# Side-chain swaps in a minibinder against a bacterial peptidoglycan binding-like domain-containing protein

The surface this binder covers is mostly loops, with several arginines, an exposed phenylalanine and a short stretch of glycine and serines. It belongs to a bacterial peptidoglycan binding-like domain-containing protein, and the 64-residue binder lays two helices across it.

Target sequence: MMDFPELNRGDRGEAVVQLQTWLNRVGAMLKDDGDFGAATERAVRYAQGIAQHASTGTVDGALWSWLGSQPEPFPLLATNGLAFIAREETGGLNYYSLHTRWPHYPALASGVTIGVGYDLRFTTKSEFNRLWSPHLPPSHIRELEKDIGRKGSKTRVRELKKAGIEVPFDKAWKVFVEHTLPEYHGKTLGIYPTLNKLPDLCRSTLVSLVFNRGSSLNGERRREMRAIRGILVEADNPSYHKKKIKMLLADVEDELISMQRLWSPETGVYKRRQKEANLWRRGLQAW

Starting binder: MKELIDRLINRVQHMKHDVQDEQEYVAEKSGDSKTGKEIMEILEKILEELVEIFLALKEIREEL

The predicted pose of the binder on its target:
Amino acid sequence: MMDFPELNRGDRGEAVVQLQTWLNRVGAMLKDDGDFGAATERAVRYAQGIAQHASTGTVDGALWSWLGSQPEPFPLLATNGLAFIAREETGGLNYYSLHTRWPHYPALASGVTIGVGYDLRFTTKSEFNRLWSPHLPPSHIRELEKDIGRKGSKTRVRELKKAGIEVPFDKAWKVFVEHTLPEYHGKTLGIYPTLNKLPDLCRSTLVSLVFNRGSSLNGERRREMRAIRGILVEADNPSYHKKKIKMLLADVEDELISMQRLWSPETGVYKRRQKEANLWRRGLQAW
Amino acid sequence: MKELIDRLINRVQHMKHDVQDEQEYVAEKSGDSKTGKEIMEILEKILEELVEIFLALKEIREEL
Repeated sequence: MMDFPELNRGDRGEAVVQLQTWLNRVGAMLKDDGDFGAATERAVRYAQGIAQHASTGTVDGALWSWLGSQPEPFPLLATNGLAFIAREETGGLNYYSLHTRWPHYPALASGVTIGVGYDLRFTTKSEFNRLWSPHLPPSHIRELEKDIGRKGSKTRVRELKKAGIEVPFDKAWKVFVEHTLPEYHGKTLGIYPTLNKLPDLCRSTLVSLVFNRGSSLNGERRREMRAIRGILVEADNPSYHKKKIKMLLADVEDELISMQRLWSPETGVYKRRQKEANLWRRGLQAW
Repeated sequence: MKELIDRLINRVQHMKHDVQDEQEYVAEKSGDSKTGKEIMEILEKILEELVEIFLALKEIREEL
């Protein structure tokens, strides 16, 4: 039985890991490292705000009870795995409040992007309105519609910020959990049909990869994504014991690292491949 | 009909990713050269057409 002690800034250990995991149910996007640091304190205050508790930054029995009653956001992925994906797309809760809440232009081929990786270049007007009209002012919806289907730019996102167009994180999290994440889980399942047989964090690793790279398996630049499919197919053998399967699946880590050949080491995508390789290894070790 | 449209969406999405892959390659290897800039312009025009087709297919799918 898990112990639910009072916790505060500076605490460490398994109870903090549990806290961080349950905070991630509501979008804290924390690493579950067992270290009650500044990020965990901010997440506690964020959760206290949602729960309509006093904003103390310390964890009491009432907050534990409220967090425990919160549903897992997406049952097909471990909460800490989907927190990883959201953190990679937003920079985490503090960075979101300072930067990601504003429309942004993250990459060469992107459109204007809002919330947790919602790229307006690749959405329809109908989908955008359905998902975002309940959450954003009508004037902001109308302005963002001008960016649907279009390449983004630094100039355009500066204009949107000057116009005061922002996306509150609780709204971004809702769209992410209810629409974006299920969509990318489905795309990942389409190229990796055994996805749901994998350990929790391994599933999240592949969804993160597809979230970042898309689901194409074509061409030389995607050879590692094809190699991963081959590994998964070979590992899906009813004659193999778990030890054999884990040995085969360990090769996926090497393929994730091999993808780093495609980008310069200082880029976010290069670093993300290493973080995904680490997440894969964690998933196998815990299995 | 839904399955056909889903397959077409998937095919166009993969072509978009293939073009994006080439854009990344050209930007990394030849981004400042005249030839690299000309290739990037062509790739962006192709991507624009693929995005238009992709979104049209998604709109059709949403009505089904």

All structures and binding outcomes here come from computation, not experiment. Each candidate makes one swap in the baseline, the best design so far. Residues numbered above 100 are the target's, and the others named are the binder's.

## Histidine 17 to asparagine

His17, in the binder's first helix, rests against the target's Gly214, Ser216 and Arg222. With asparagine, predicted affinity increases, and this candidate becomes the baseline. Asn17 hydrogen bonds to the backbone of Ser215 and Ser216, so its short amide probably fits this loop better than the ring. Nearby, binder Gln13 gains hydrogen bonds to Lys187 and Ser215.

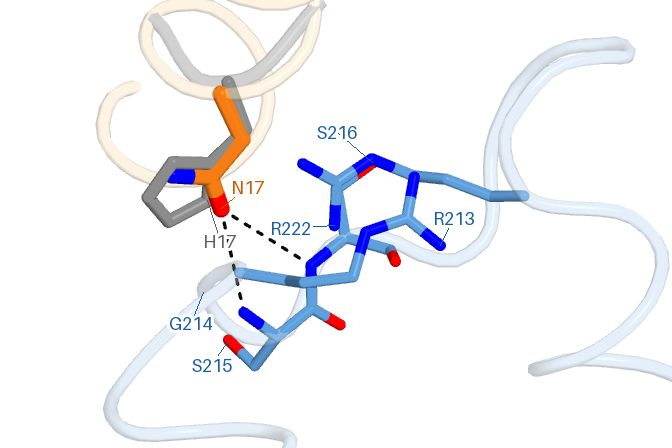
Histidine 17 (gray) to asparagine (orange), with target residues Gly214, Ser215, Ser216 and Arg222 in blue. The close-ups each come from a single predicted structure, whose polar contacts are dashed; a bond that most other predictions lack is treated as absent in the text.

## Lysine 58 to tyrosine

Lys58, in the second helix, touches Thr124 and forms a salt bridge with Glu127. Predicted affinity decreases. Tyrosine keeps the Thr124 contact and loses the bridge, though the cost may come from fitting a large ring here rather than from the missing charge.

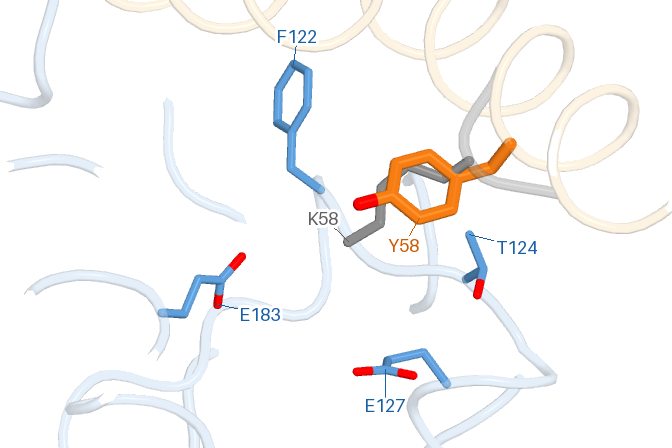
Lysine 58 to tyrosine, beside target Thr124 and Glu127.

## Leucine 55 to phenylalanine

Leu55 lies along Phe122, Thr123 and Thr124 of the target. The swap decreases predicted affinity. Phenylalanine leaves those residues for Gly149, which suggests that the rigid ring cannot follow the loop as leucine does.

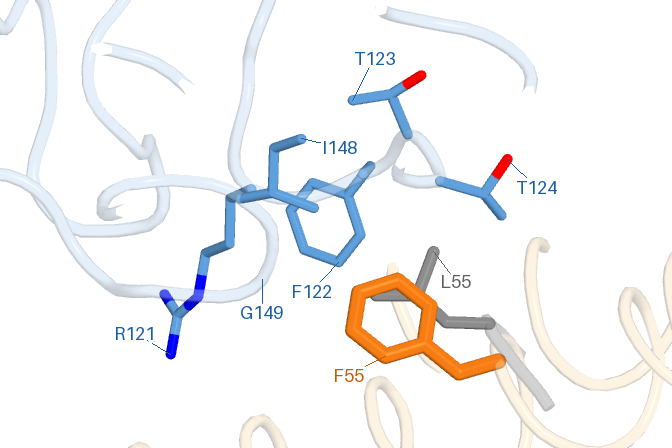
Leucine 55 to phenylalanine, with target Phe122, Thr123, Thr124 and Gly149.

## Histidine 14 to aspartate

His14, in the first helix, hydrogen bonds to the side chain and backbone of Ser215 and also touches Ser216. Here predicted affinity decreases. Aspartate retains only the Ser216 contact, probably because it lacks both the ring's reach and its hydrogen bond donor.

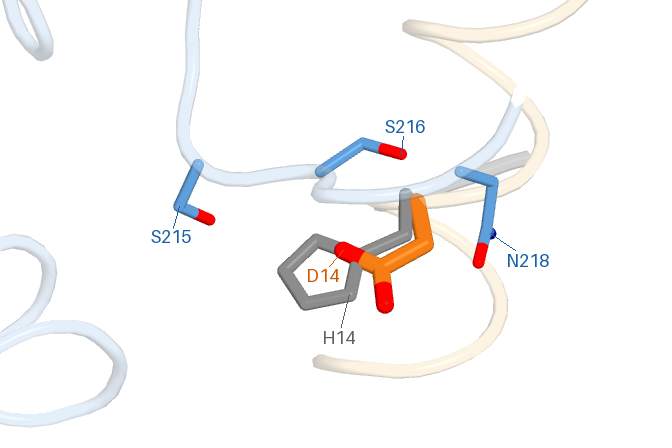
Histidine 14 to aspartate, near target Ser215, Ser216 and Asn218.

## Lysine 58 to histidine

This candidate puts a smaller ring in place of the lysine that meets Thr124 and pairs with Glu127. Predicted affinity is about the same, and the baseline stays. Like tyrosine, histidine keeps Thr124 and gives up the salt bridge. The bridge therefore looks dispensable, leaving tyrosine's size as the likelier problem.

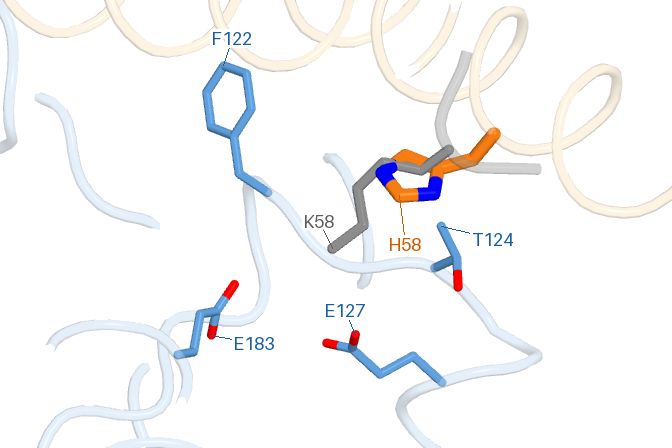
Lysine 58 to histidine, beside target Thr124 and Glu127.

## Glutamate 44 to phenylalanine

Glu44, in the second helix, makes a salt bridge with Arg121 and leans on Lys151. Predicted affinity decreases sharply. The ring touches Leu108 and Lys151, but that apparently cannot replace an acid between two positive side chains.

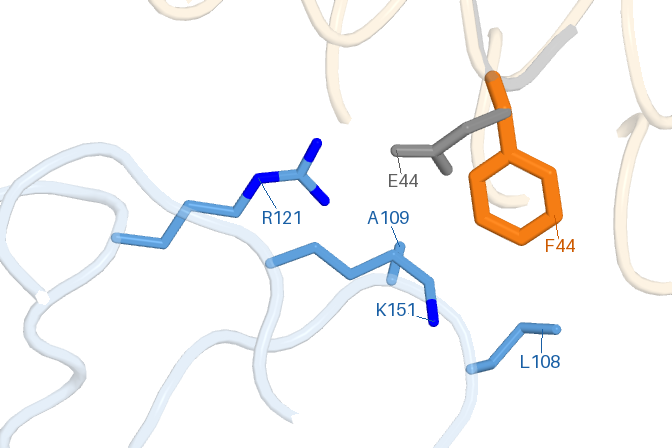
Glutamate 44 to phenylalanine, with target Leu108, Arg121 and Lys151.

## Phenylalanine 54 to tyrosine

The binder's Phe54 sits against the target's Phe122. Adding a hydroxyl leaves predicted affinity essentially unchanged, and the swap is not kept. Tyrosine makes the same contact, so the shared ring seems to do the work.

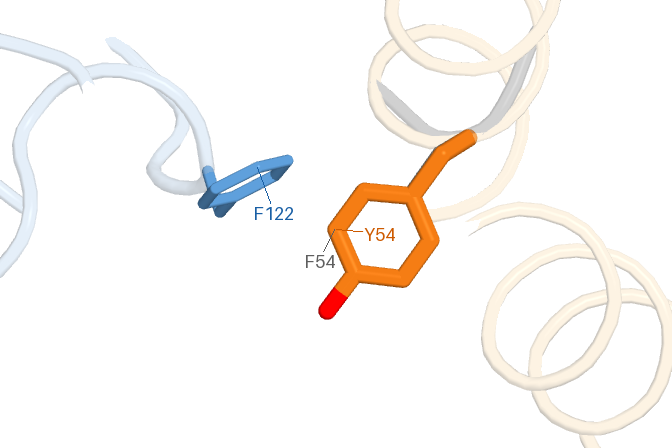
Phenylalanine 54 to tyrosine, next to target Phe122.

## Histidine 14 to alanine

Alanine removes the ring that hydrogen bonds to Ser215 and rests on Ser216. The result is a decrease in predicted affinity. As with aspartate, only the Ser216 contact survives, which points to the lost hold on Ser215 as the common cause.

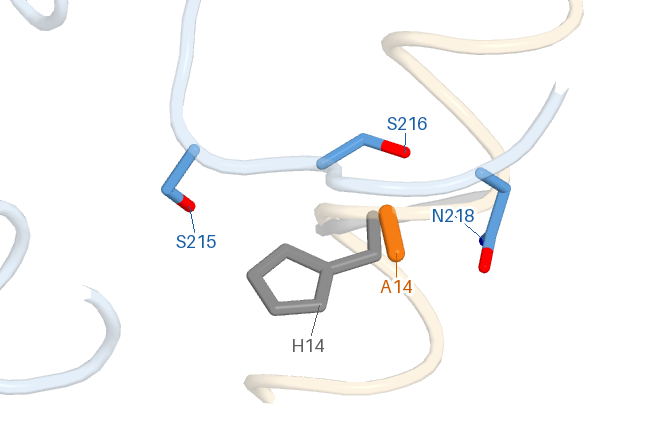
Histidine 14 to alanine, near target Ser215, Ser216 and Asn218.

## Tyrosine 25 to serine

Tyr25, in the first helix, lies against Arg221. Predicted affinity holds roughly steady, and the baseline keeps tyrosine. Serine only grazes the arginine, so the ring's contact probably contributes little.

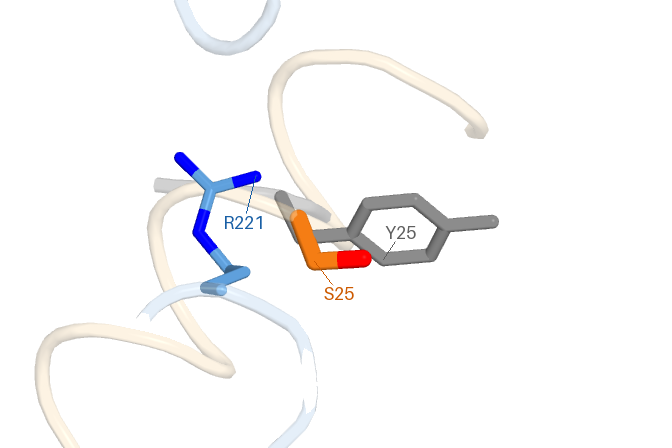
Tyrosine 25 to serine, beside target Arg221.

## Aspartate 21 to tyrosine

Asp21 contacts Arg221 and forms a salt bridge with Arg222. This candidate shows a large decrease in predicted affinity. Tyrosine merely brushes Arg213 and Arg222, while binder Asn17, one turn away, loses its bonds to the target backbone and its Gly214 contact. The swap likely both removes a charge pair and unsettles the neighboring fit.

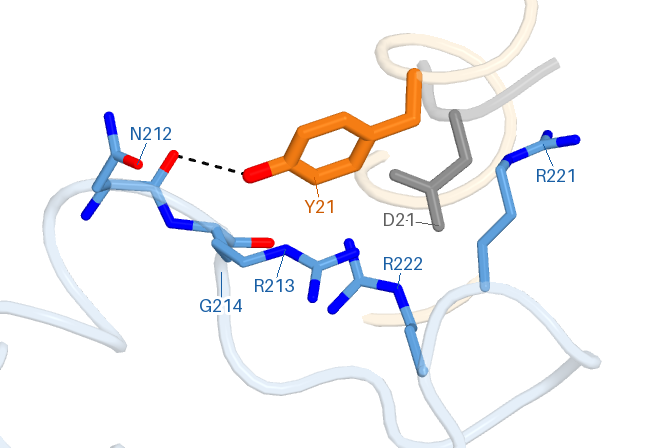
Aspartate 21 to tyrosine, among target Arg213, Gly214, Arg221 and Arg222.

## Leucine 47 to tryptophan

Leu47, in the second helix, nestles against Ala109 and Arg121. With tryptophan, predicted affinity decreases greatly. No reliable bound arrangement emerges, so contacts cannot explain the result, but the indole may simply be too large for the space.

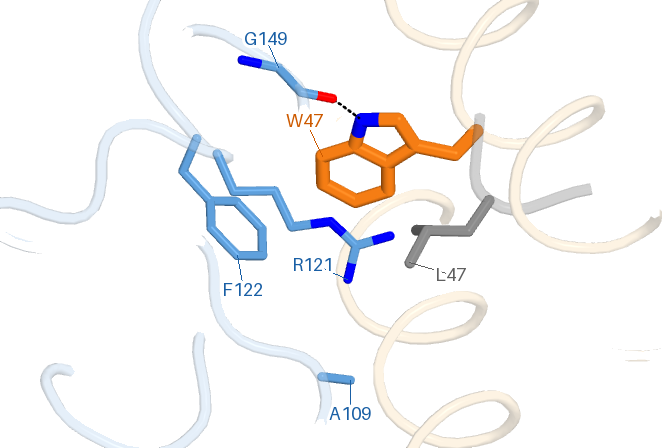
Leucine 47 to tryptophan, with target Ala109, Arg121 and Phe122.

## Valine 51 to glutamate

One turn along, Val51 touches Arg121, Phe122 and Gly149. Predicted affinity decreases steeply, and the binder's placement becomes uncertain. A plausible reason is that a longer, charged side chain is costly to bury in a snug spot, even near an arginine.

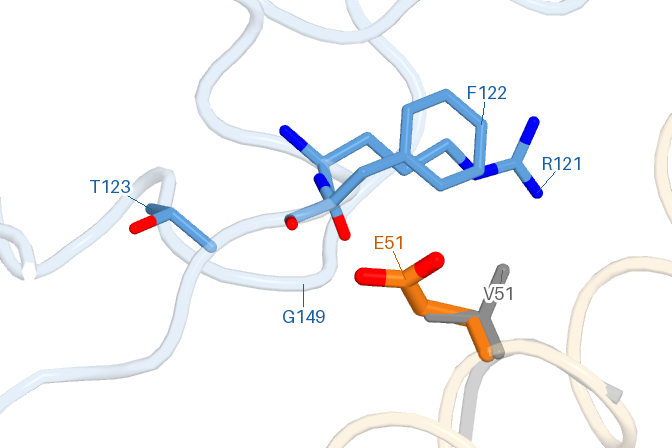
Valine 51 to glutamate, overlaid on the baseline's pose, with target Arg121, Phe122 and Gly149.

## Glutamine 20 to leucine

Gln20 reaches from the first helix to Ala109. Leucine decreases predicted affinity. It hardly meets Ala109, perhaps because the branched side chain lacks glutamine's reach.

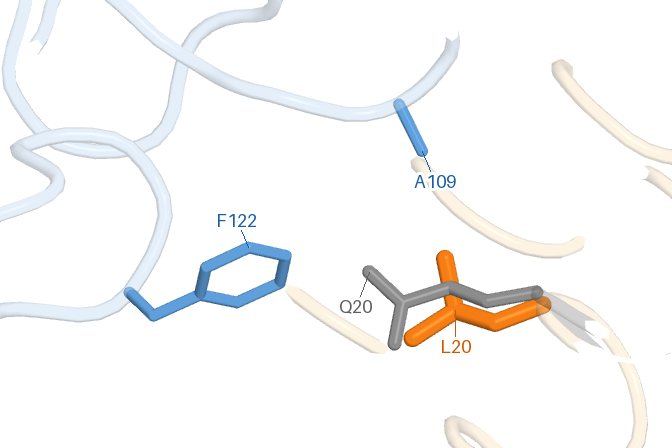
Glutamine 20 to leucine, near target Ala109 and Phe122.

## Lysine 16 to arginine

Lys16, also in the first helix, rests on Phe122. There is no appreciable change in predicted affinity, so the baseline stands. Arginine preserves both the contact and the positive charge, which may be why the two behave alike.

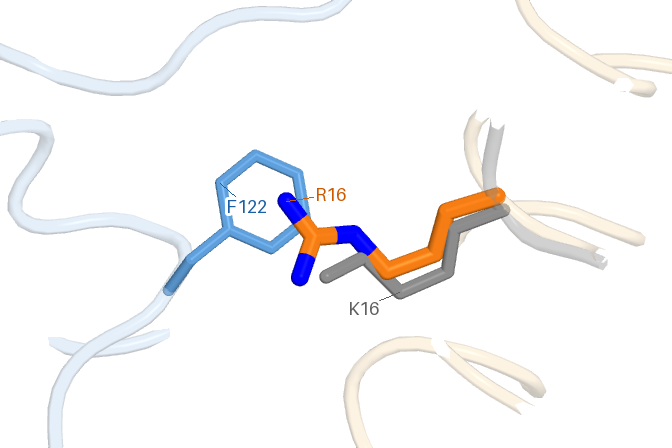
Lysine 16 to arginine, next to target Phe122.

## Histidine 14 to tryptophan

A larger ring replaces the histidine that bonds to Ser215 and touches Ser216. Predicted affinity stays about level, and histidine is retained. Tryptophan keeps the Ser215 hydrogen bonds and extends to Leu217 and Asn218. A ring with an NH donor appears to be what counts, and the extra surface brings no clear gain.

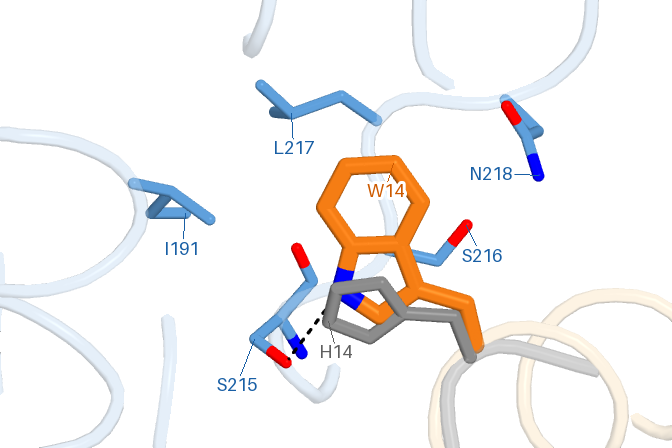
Histidine 14 to tryptophan, with target Ser215, Ser216, Leu217 and Asn218.

## Glutamate 44 to lysine

This swap reverses the charge that pairs with Arg121 and sits by Lys151. A large decrease in predicted affinity follows, with no dependable model of the complex. Repulsion is a reasonable guess, and together with the phenylalanine result it suggests that the acid itself matters.

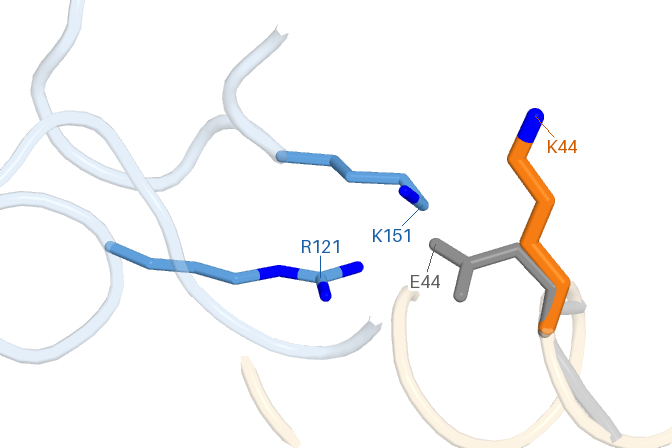
Glutamate 44 to lysine, overlaid on the baseline's pose, with target Arg121 and Lys151.

## Lysine 16 to glutamine

A neutral amide replaces the lysine lying on Phe122. Predicted affinity increases, making this the new baseline. Glutamine still touches Phe122, and binder Asn17 picks up a contact with Arg222. The contacts offer little explanation, but shedding a positive charge near an arginine-rich surface may help, which would fit arginine's lack of effect. Binder Gln13 loses its hydrogen bonds here, as it does in several poorer candidates, so those bonds seem a weak guide to the outcome.

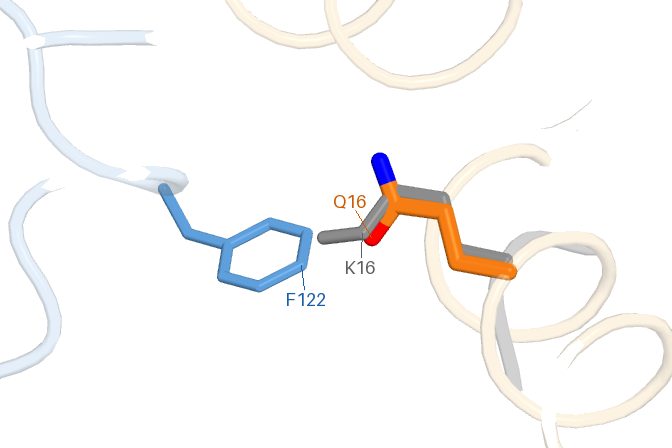
Lysine 16 to glutamine, next to target Phe122.

## The final design and what the target wants

The best design carries histidine 17 to asparagine and lysine 16 to glutamine. Its predicted affinity is far higher than at the start, and its interface is modelled with confidence.

Final binder: MKELIDRLINRVQHMQNDVQDEQEYVAEKSGDSKTGKEIMEILEKILEELVEIFLALKEIREEL

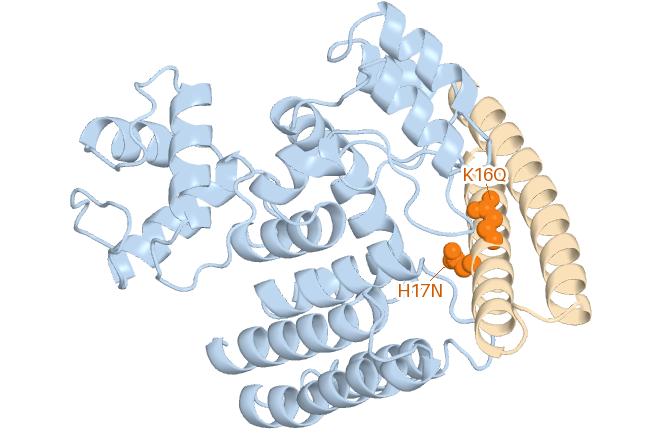
The final complex, with the target pale blue, the binder pale orange and the changed side chains, Gln16 and Asn17, as orange spheres.

On the binder's first helix, the predictions favor polar groups matched to the target's loops: an NH-bearing ring at 14 for Ser215, asparagine at 17 for the backbone of Ser215 and Ser216, and aspartate at 21 for Arg222. Glutamine is the best residue tried at both 16 and 20.

On the second helix, they favor glutamate at 44 for Arg121, followed by aliphatic side chains at 47, 51 and 55 around Arg121 and Phe122. Elsewhere there is some latitude, with serine tolerated at 25, tyrosine at 54 and histidine at 58.

The predictions argue against replacing the acids at 21 and 44, using a short side chain at 14, putting a charge at 51, or placing large aromatic rings at 47, 55 or 58.